User: The surface this minibinder covers is a patch of loops on a type II toxin-antitoxin system MqsA family antitoxin from Planctomycetota.

Target: MKPDTGPRSEKLKRSGRPFPWRCPECGQRKVQPATIAHTAEIKHDGRLYTVEIPELRVPRCEACGELVFDTQADEQIARELRRQLGLLSAEQIRRNRENLWLSQRQLAERLGVAVETISRWETGALTQSRAMDRYLRVYFGVPAVRAALDGDDAPACLGVEVRS

Starting binder, 86 residues: NEEEEAEREYLKVLEMLKAFRRILGKNEKYKDRAKRIASIRLNFYADGEITKEEVIEEVRKKLRDIDPEKAKEQLAEFDKEIEKLQ

Predicted structure:
């Protein structure tokens, strides 16, 4: 989670660092783009999964072989994990939010999560837990769930009313 | 100047992540995980996605979560290492 701490009048846009990069393992400036077959073991939501990526695009040191995972490589792995687990993709989350005419802040408020969490789900920077994925699915797909959660004062359909 | 300061800060983050790798990687079953975590955090930092303070916070979280039985010891060792770099 990264708060907006910049006082600048415009957000800094990065063009990306030019290759070669400095290898964090051996120190040589030999990290270059590569495409390799890769099998990752990824811990997600308390469980360990094996994710096979036949053509992972990932910077790799030509001197020592170190894989230097970056944002786009992480997104490739996260996309494959989501697909393997049947989770909503980042694009599906964004599109469903937009179809409901909600800002990220509005959705976060209704779901009871931080707005940064929504943002990170929609960029692929964070993969939602299975529990959160089910929550998203029923919120997006079931009008009665939206009515219950959007009605702040008396969610009668859940039986939480105080009866007098 | 700003370029020299930015390079110095990058090298501090790199050394913090190397310390994380050494500490968690003492247990062979976490060695490869530690390498990948460090690589991803370093690139998030280099790409401007997270601050140095956020790297520290996330590393501390990983040390607590991955090997809970050793977490107190590992956090103490990590805190000592990052204190040297400040």
């Amino acid at each position: 989670m990264k708060p907006d701490t910049g006082p600048r009048s415009e957000k800094l846009k990065r063009s990306g660092r030019p290759f070669p990069w400095r290898c964090p393992e051996c120190g040589q400036r030999k990290v270059q783009p590569a495409t390799i077959a890769h099998t990752a073991e990824i811990k997600h939501d308390g469980r360990l999964y094996t994710v096979e990526i036949p053509e992972l695009r990932v910077p790799r040191c030509e001197a020592c072989g170190e894989l230097v995972f970056d944002t786009q490589a992480d997104e490739q792995i996260a996309r494959e994990l989501r697909r393997q687990l049947g989770l909503l993709s980042a694009e599906q989350i964004r599109r469903n939010r937009e179809n409901l005419w909600l800002s990220q802040r509005q959705l976060a408020e209704r779901l009871g999560v931080a707005v940064e969490t929504i943002s990170r789900w929609e960029t692929g920077a964070l993969t939602q837990s299975r529990a959160m994925d089910r929550y998203l699915r029923v919120y997006f797909g079931v009008p009665a769930v939206r009515a219950a959660l959007d009605g702040d004062d008396a969610p009668a359909c859940l039986g939480v009313e105080v009866r007098s | 100047n700003e370029e020299e300061e930015a390079e110095r800060e990058y090298l501090k983050v790199l050394e913090m992540l190397k310390a994380f790798r050494r500490i968690l990687g003492k247990n062979e079953k976490y060695k490869d995980r530690a390498k990948r975590i460090a690589s991803i955090r370093l690139n998030f930092y280099a790409d401007g996605e997270i601050t140095k303070e956020e790297v520290i916070e996330e590393v501390r979280k990983k040390l607590r979560d991955i090997d809970p039985e050793k977490a107190k010891e590992q956090l103490a060792e990590f805190d000592k290492e990052i204190e040297k770099l400040q």

How do they meet?

Advisor: All structures and binding effects here are computed predictions, not measurements. The binder's second helix lies against target Trp21, Phe69, Asp70 and Thr71. Around it, salt bridges reach target Arg17, Arg22, Glu25 and Glu66.

User: Taking that as the working design, what do Tyr10→Gln and Ala46→Gln do?

Advisor: Tyr10 in helix 1 grazes target Arg22, and Ala46 in helix 2 rests on target Arg17. The pair is expected to reduce affinity greatly. No reliable binding arrangement emerges, so contacts cannot explain the loss.

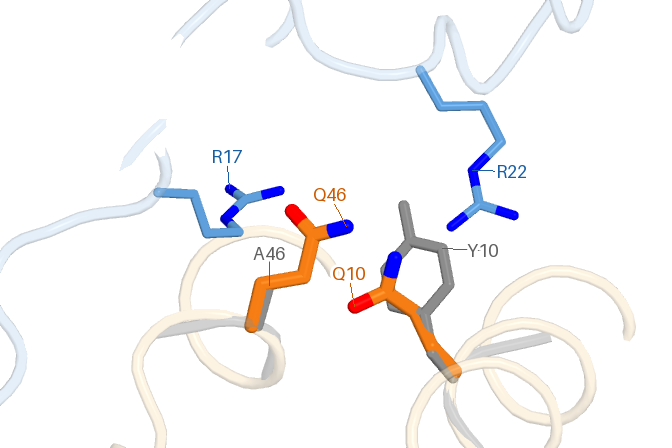
Ala46→Gln and Tyr10→Gln are overlaid on the earlier pose, with old side chains gray, new ones orange, and target Arg17 and Arg22 blue. The close-ups each come from a single predicted structure, whose polar contacts are dashed; only those that persist from model to model count as bonds in the text.

User: What about Glu7→Trp with Glu54→Asp?

Advisor: Glu7 in helix 1 forms a salt bridge with target Arg22, while Glu54 in helix 3 has no lasting partner. This variant scores far below the working design. Its placement is uncertain, but losing the charge pair may matter.

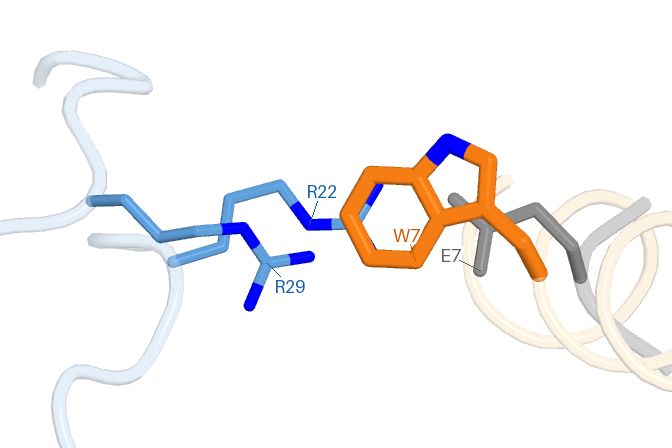
Glu7→Trp is overlaid on the earlier pose beside target Arg22 and Arg29.

User: And Ala46→Glu with Asp47→Arg?

Advisor: Both original residues meet target Arg17, Asp47 through a salt bridge. The predicted loss is large, with no dependable pose. Arginine at 47 could repel that target arginine, and glutamate at 46 may be too bulky.

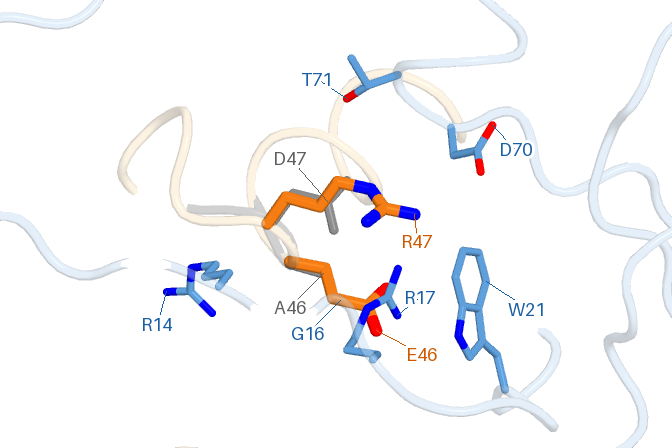
Asp47→Arg and Ala46→Glu are overlaid on the earlier pose near target Arg17, Trp21 and Asp70.

User: How do Lys35→Tyr and Leu42→Lys fare?

Advisor: In helix 2, Lys35 pairs with target Glu66 and Leu42 lies against target Pro24. Affinity is expected to fall sharply. The binder finds no clear seat, perhaps because it gives up a salt bridge and a nonpolar contact together.

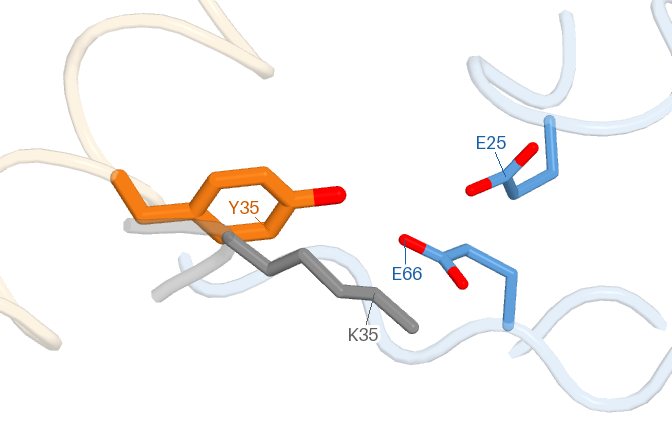
Lys35→Tyr is shown with target Glu25 and Glu66.

User: What about Asp47→Glu with Glu54→Leu?

Advisor: Asp47 pairs with target Arg17, and Glu54 makes no consistent contact. This is a large predicted gain and becomes the working design. The binder shifts: Glu47 lies against target Trp21, despite the like charge of target Asp70 nearby, and Leu54 meets target Arg8. Target Arg17 loses its hydrogen bond to binder Asn43 but engages Ala6, Glu7 and Tyr10 of helix 1. Glutamate's extra reach may favor this arrangement, though neither change is isolated.

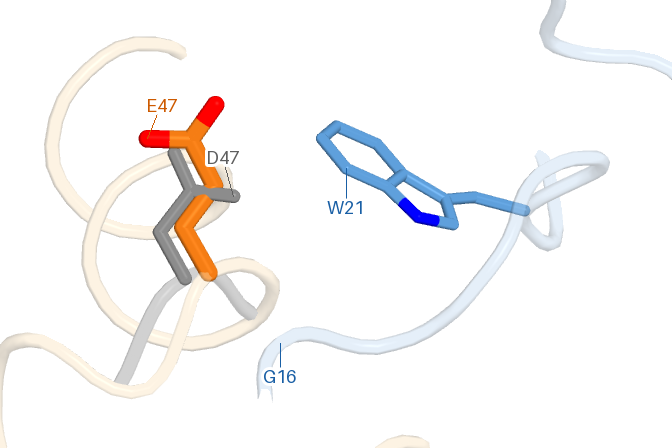
Asp47→Glu is shown near target Gly16 and Trp21, with the old binder overlaid on the new pose.

User: And Ala46→Arg with Glu57→Trp?

Advisor: Ala46 now touches target Trp21 and shares a backbone hydrogen bond with target Arg17. Glu57 in helix 3 has no regular partner. The variant scores far below the working design and cannot be placed reliably. Such close backbones probably leave little room for arginine.

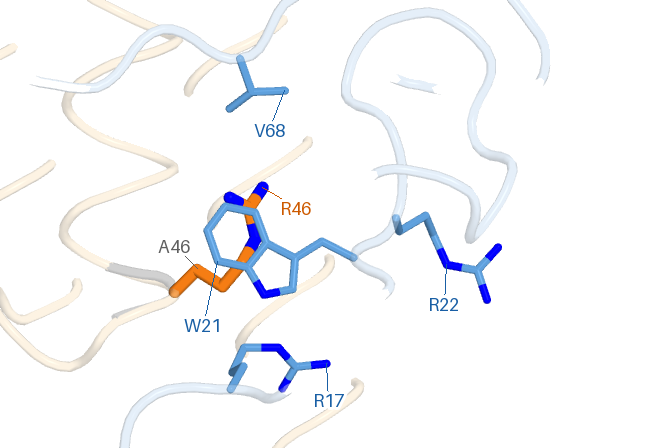
Ala46→Arg is overlaid on the earlier pose among target Arg17, Trp21, Arg22 and Val68.

User: What do Asn27→Asp and Glu47→Asp do?

Advisor: Asn27 sits in a loop without steady target contact, and Glu47 leans on target Trp21. A large loss is predicted, with no settled pose. Shortening residue 47 may forfeit that packing, although the added loop charge could also contribute.

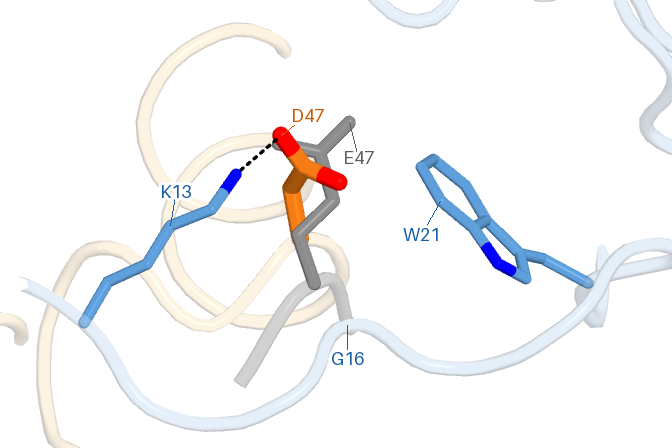
Glu47→Asp is shown with target Lys13, Gly16 and Trp21.

User: How about Arg36→Phe with Phe44→Arg?

Advisor: In helix 2, Arg36 lies on target Phe69 and pairs with target Asp74, while Phe44 covers target Thr71. These changes are expected to reduce affinity. In a shifted pose, Phe36 touches the same partners but cannot form a salt bridge, and Arg44 only brushes Thr71. The missing charge pair is a plausible cause.

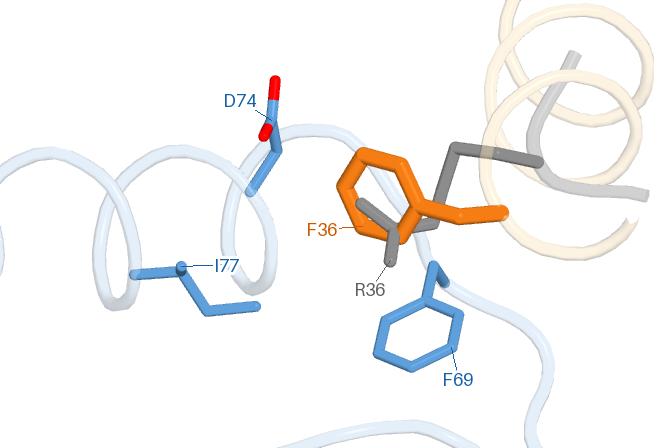
Arg36→Phe is shown with target Phe69, Asp74 and Ile77.

User: And Ala19→Arg with Ala46→Glu?

Advisor: Ala19 in helix 1 has no lasting contact, whereas Ala46 nestles against target Arg17 and Trp21. This scores far below the working design, without a trustworthy pose. Glutamine, arginine and glutamate at 46 all accompany large predicted losses, suggesting crowding, though each comes with another change.

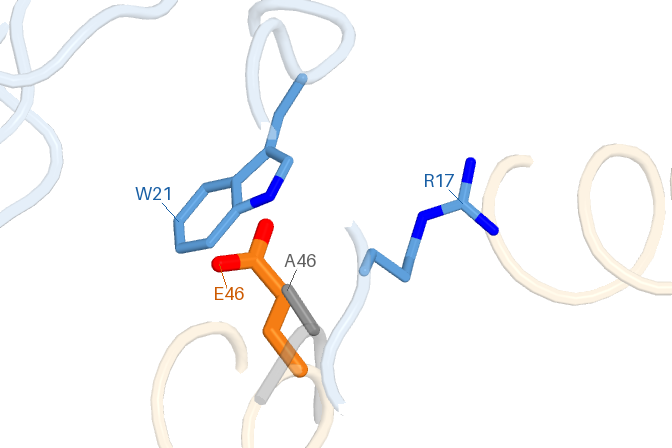
Ala46→Glu is overlaid on the earlier pose beside target Arg17 and Trp21.

User: What about Tyr10→Phe with Lys61→Asp?

Advisor: Tyr10 lies against target Arg17 and Arg22 and hydrogen bonds to the latter's backbone. Lys61 in helix 3 has no stable partner. The predicted loss is large, and the pose is unresolved. Phenylalanine lacks the hydroxyl for that bond, but the charge reversal at 61 may also count.

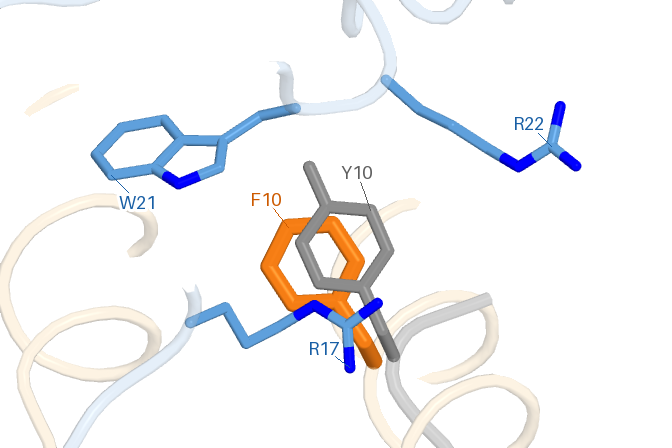
Tyr10→Phe is shown with target Arg17, Trp21 and Arg22.

User: How do Leu14→Met and Arg41→Glu fare?

Advisor: Leu14 in helix 1 rests on target Arg22 and Pro24, and Arg41 in helix 2 skims target Asp4 and Thr5. The pair is expected to enhance affinity and is carried forward. Met14 keeps the same partners, while binder Glu41 has none. Binder Asn43 gains a hydrogen bond to the target's Val68 backbone, but binder Arg21 loses its bridge to target Glu66. Flexible methionine may fit better, though the contacts give no clear explanation.

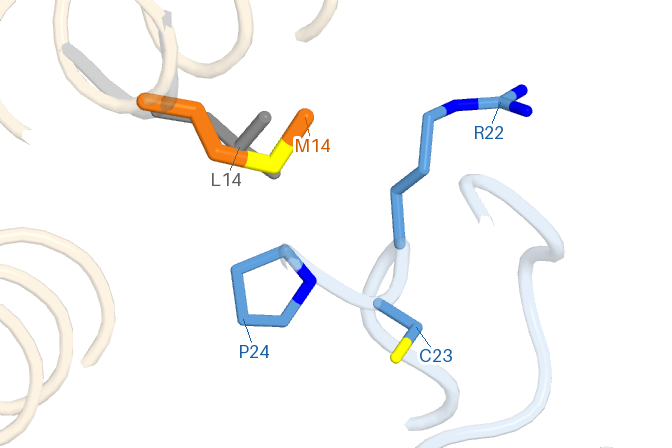
Leu14→Met is shown with target Arg22, Cys23 and Pro24.

User: And Ile40→Val with Glu47→Asp?

Advisor: In helix 2, Ile40 touches target Asp70 and Glu47 touches target Trp21. This variant scores below the working design. Val40 keeps its contact, but Asp47 hardly reaches target Gly16 and Trp21, again suggesting that aspartate is too short.

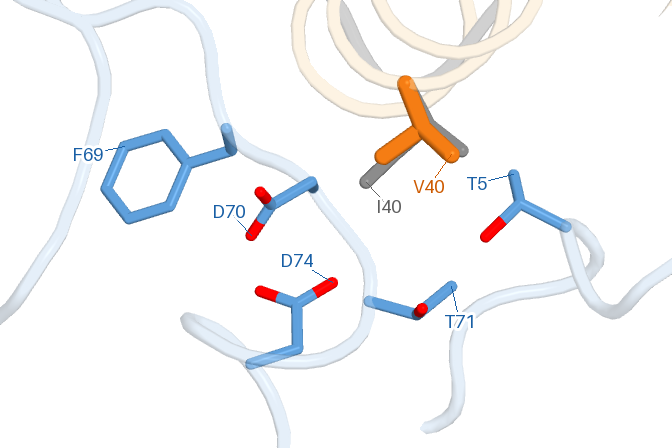
Ile40→Val is shown near target Phe69, Asp70 and Asp74.

User: What about Arg33→Ile, Ile40→Val, Phe44→Lys and Leu54→Glu together?

Advisor: Arg33 in helix 2 and Leu54 currently lack steady contacts, while Ile40 meets target Asp70 and Phe44 meets target Thr71. The result is a predicted gain and the new working design. The binder moves, setting Ile33 against target strand residues Glu41 and Ile42, and Val40 against target Phe69 and Asp74. Lys44 only grazes Thr71, and Glu54 stays free. Binder Tyr30 and Arg36 gain hydrogen bonds to that strand, while helix 1 loses contacts with target Arg17. Reaching the strand may explain the gain, but no single change can claim it.

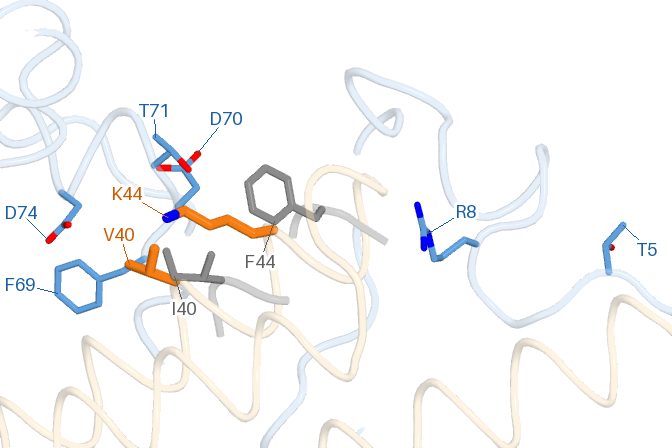
Ile40→Val and Phe44→Lys are shown near target Phe69, Asp70, Thr71 and Asp74.

User: And Ile33→Arg, Ser39→Asp, Val40→Ile and Thr51→Ser?

Advisor: Ile33 sits on the target strand, Ser39 hydrogen bonds to the target's Phe69 backbone, Val40 meets target Phe69 and Asp74, and loop residue Thr51 skims target Arg8. The set is expected to reduce affinity. The pose shifts, with Asp39 keeping the backbone bond, Ile40 adding target Asp70 and Ser51 making no steady contact. Arg33 merely brushes target Lys43, and binder Tyr30 and Arg36 lose their strand hydrogen bonds, which may account for the loss.

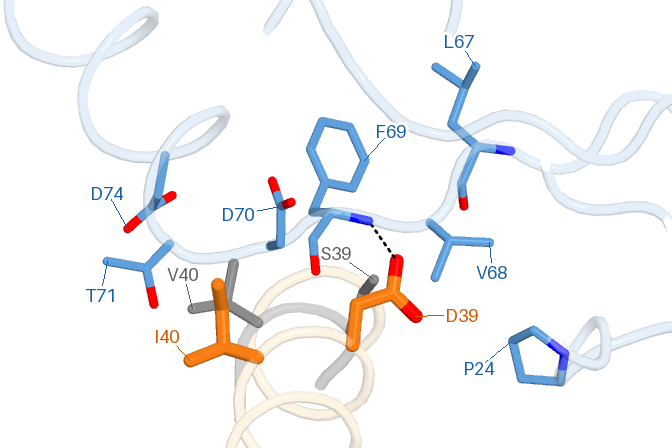
Val40→Ile and Ser39→Asp are shown near target Val68, Phe69, Asp70 and Asp74.

User: How about Glu2→Asp, Met14→Phe, Ser39→Asn and Glu47→Arg?

Advisor: Glu2 in helix 1 has no regular partner, Met14 rests on target Pro24, Ser39 bonds to target Phe69, and Glu47 now forms a salt bridge with target Arg17. This scores far below the working design. In an altered pose, Asp2 stays free, Phe14 spans target Arg22 to Pro24, Asn39 bonds to target Glu66 and Leu67, and Arg47 meets target Trp21 and pairs with target Asp70. These contacts apparently cannot offset those lost, including the hold of binder Tyr30 and Ile33 on the strand.

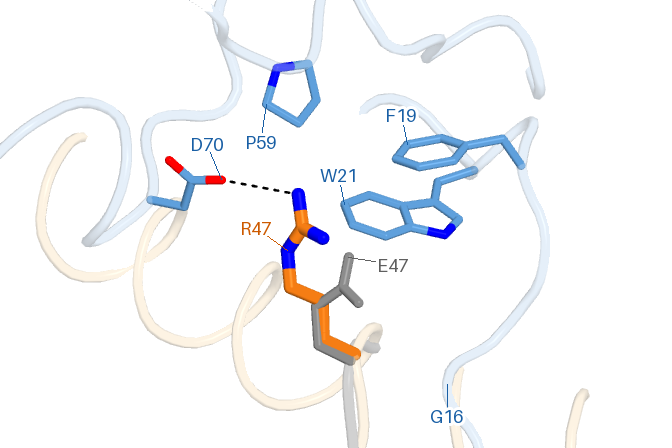
Glu47→Arg is shown near target Gly16, Trp21 and Asp70, with the old binder overlaid on the new pose.

User: Which design is best overall?

Advisor: It is the one carrying Leu14→Met, Arg33→Ile, Ile40→Val, Arg41→Glu, Phe44→Lys and Asp47→Glu. It scores far above the start and has a confidently modelled interface.

Final binder: NEEEEAEREYLKVMEMLKAFRRILGKNEKYKDIAKRIASVELNKYAEGEITKEEVIEEVRKKLRDIDPEKAKEQLAEFDKEIEKLQ

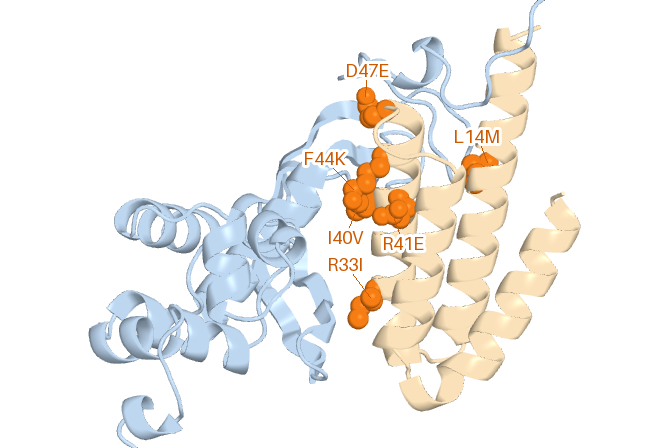
The whole final complex shows the target pale blue, the binder pale orange, and side chains differing from the start as orange spheres.

User: What does this target want from a binder?

Advisor: The predictions favor an interface carried by helix 2. Tyr30 and nonpolar Ile33 meet the target strand, while Arg36, Ser39 and Val40 gather around target Phe69, with Arg36 also pairing with target Asp74. Near target Arg17, they favor hydrogen-bonding Asn43, small Ala46 and the long acidic side chain of Glu47. Alongside, nonpolar Met14 covers target Pro24, and binder Glu7, Arg21 and Lys35 complement target Arg22, Glu25 and Glu66.

Because the changes come in groups, individual preferences remain inferences. The predictions argue against larger residues at 46, aspartate or arginine at 47, replacing Tyr10, and trading the salt bridges at 7, 35 or 36 for aromatic rings.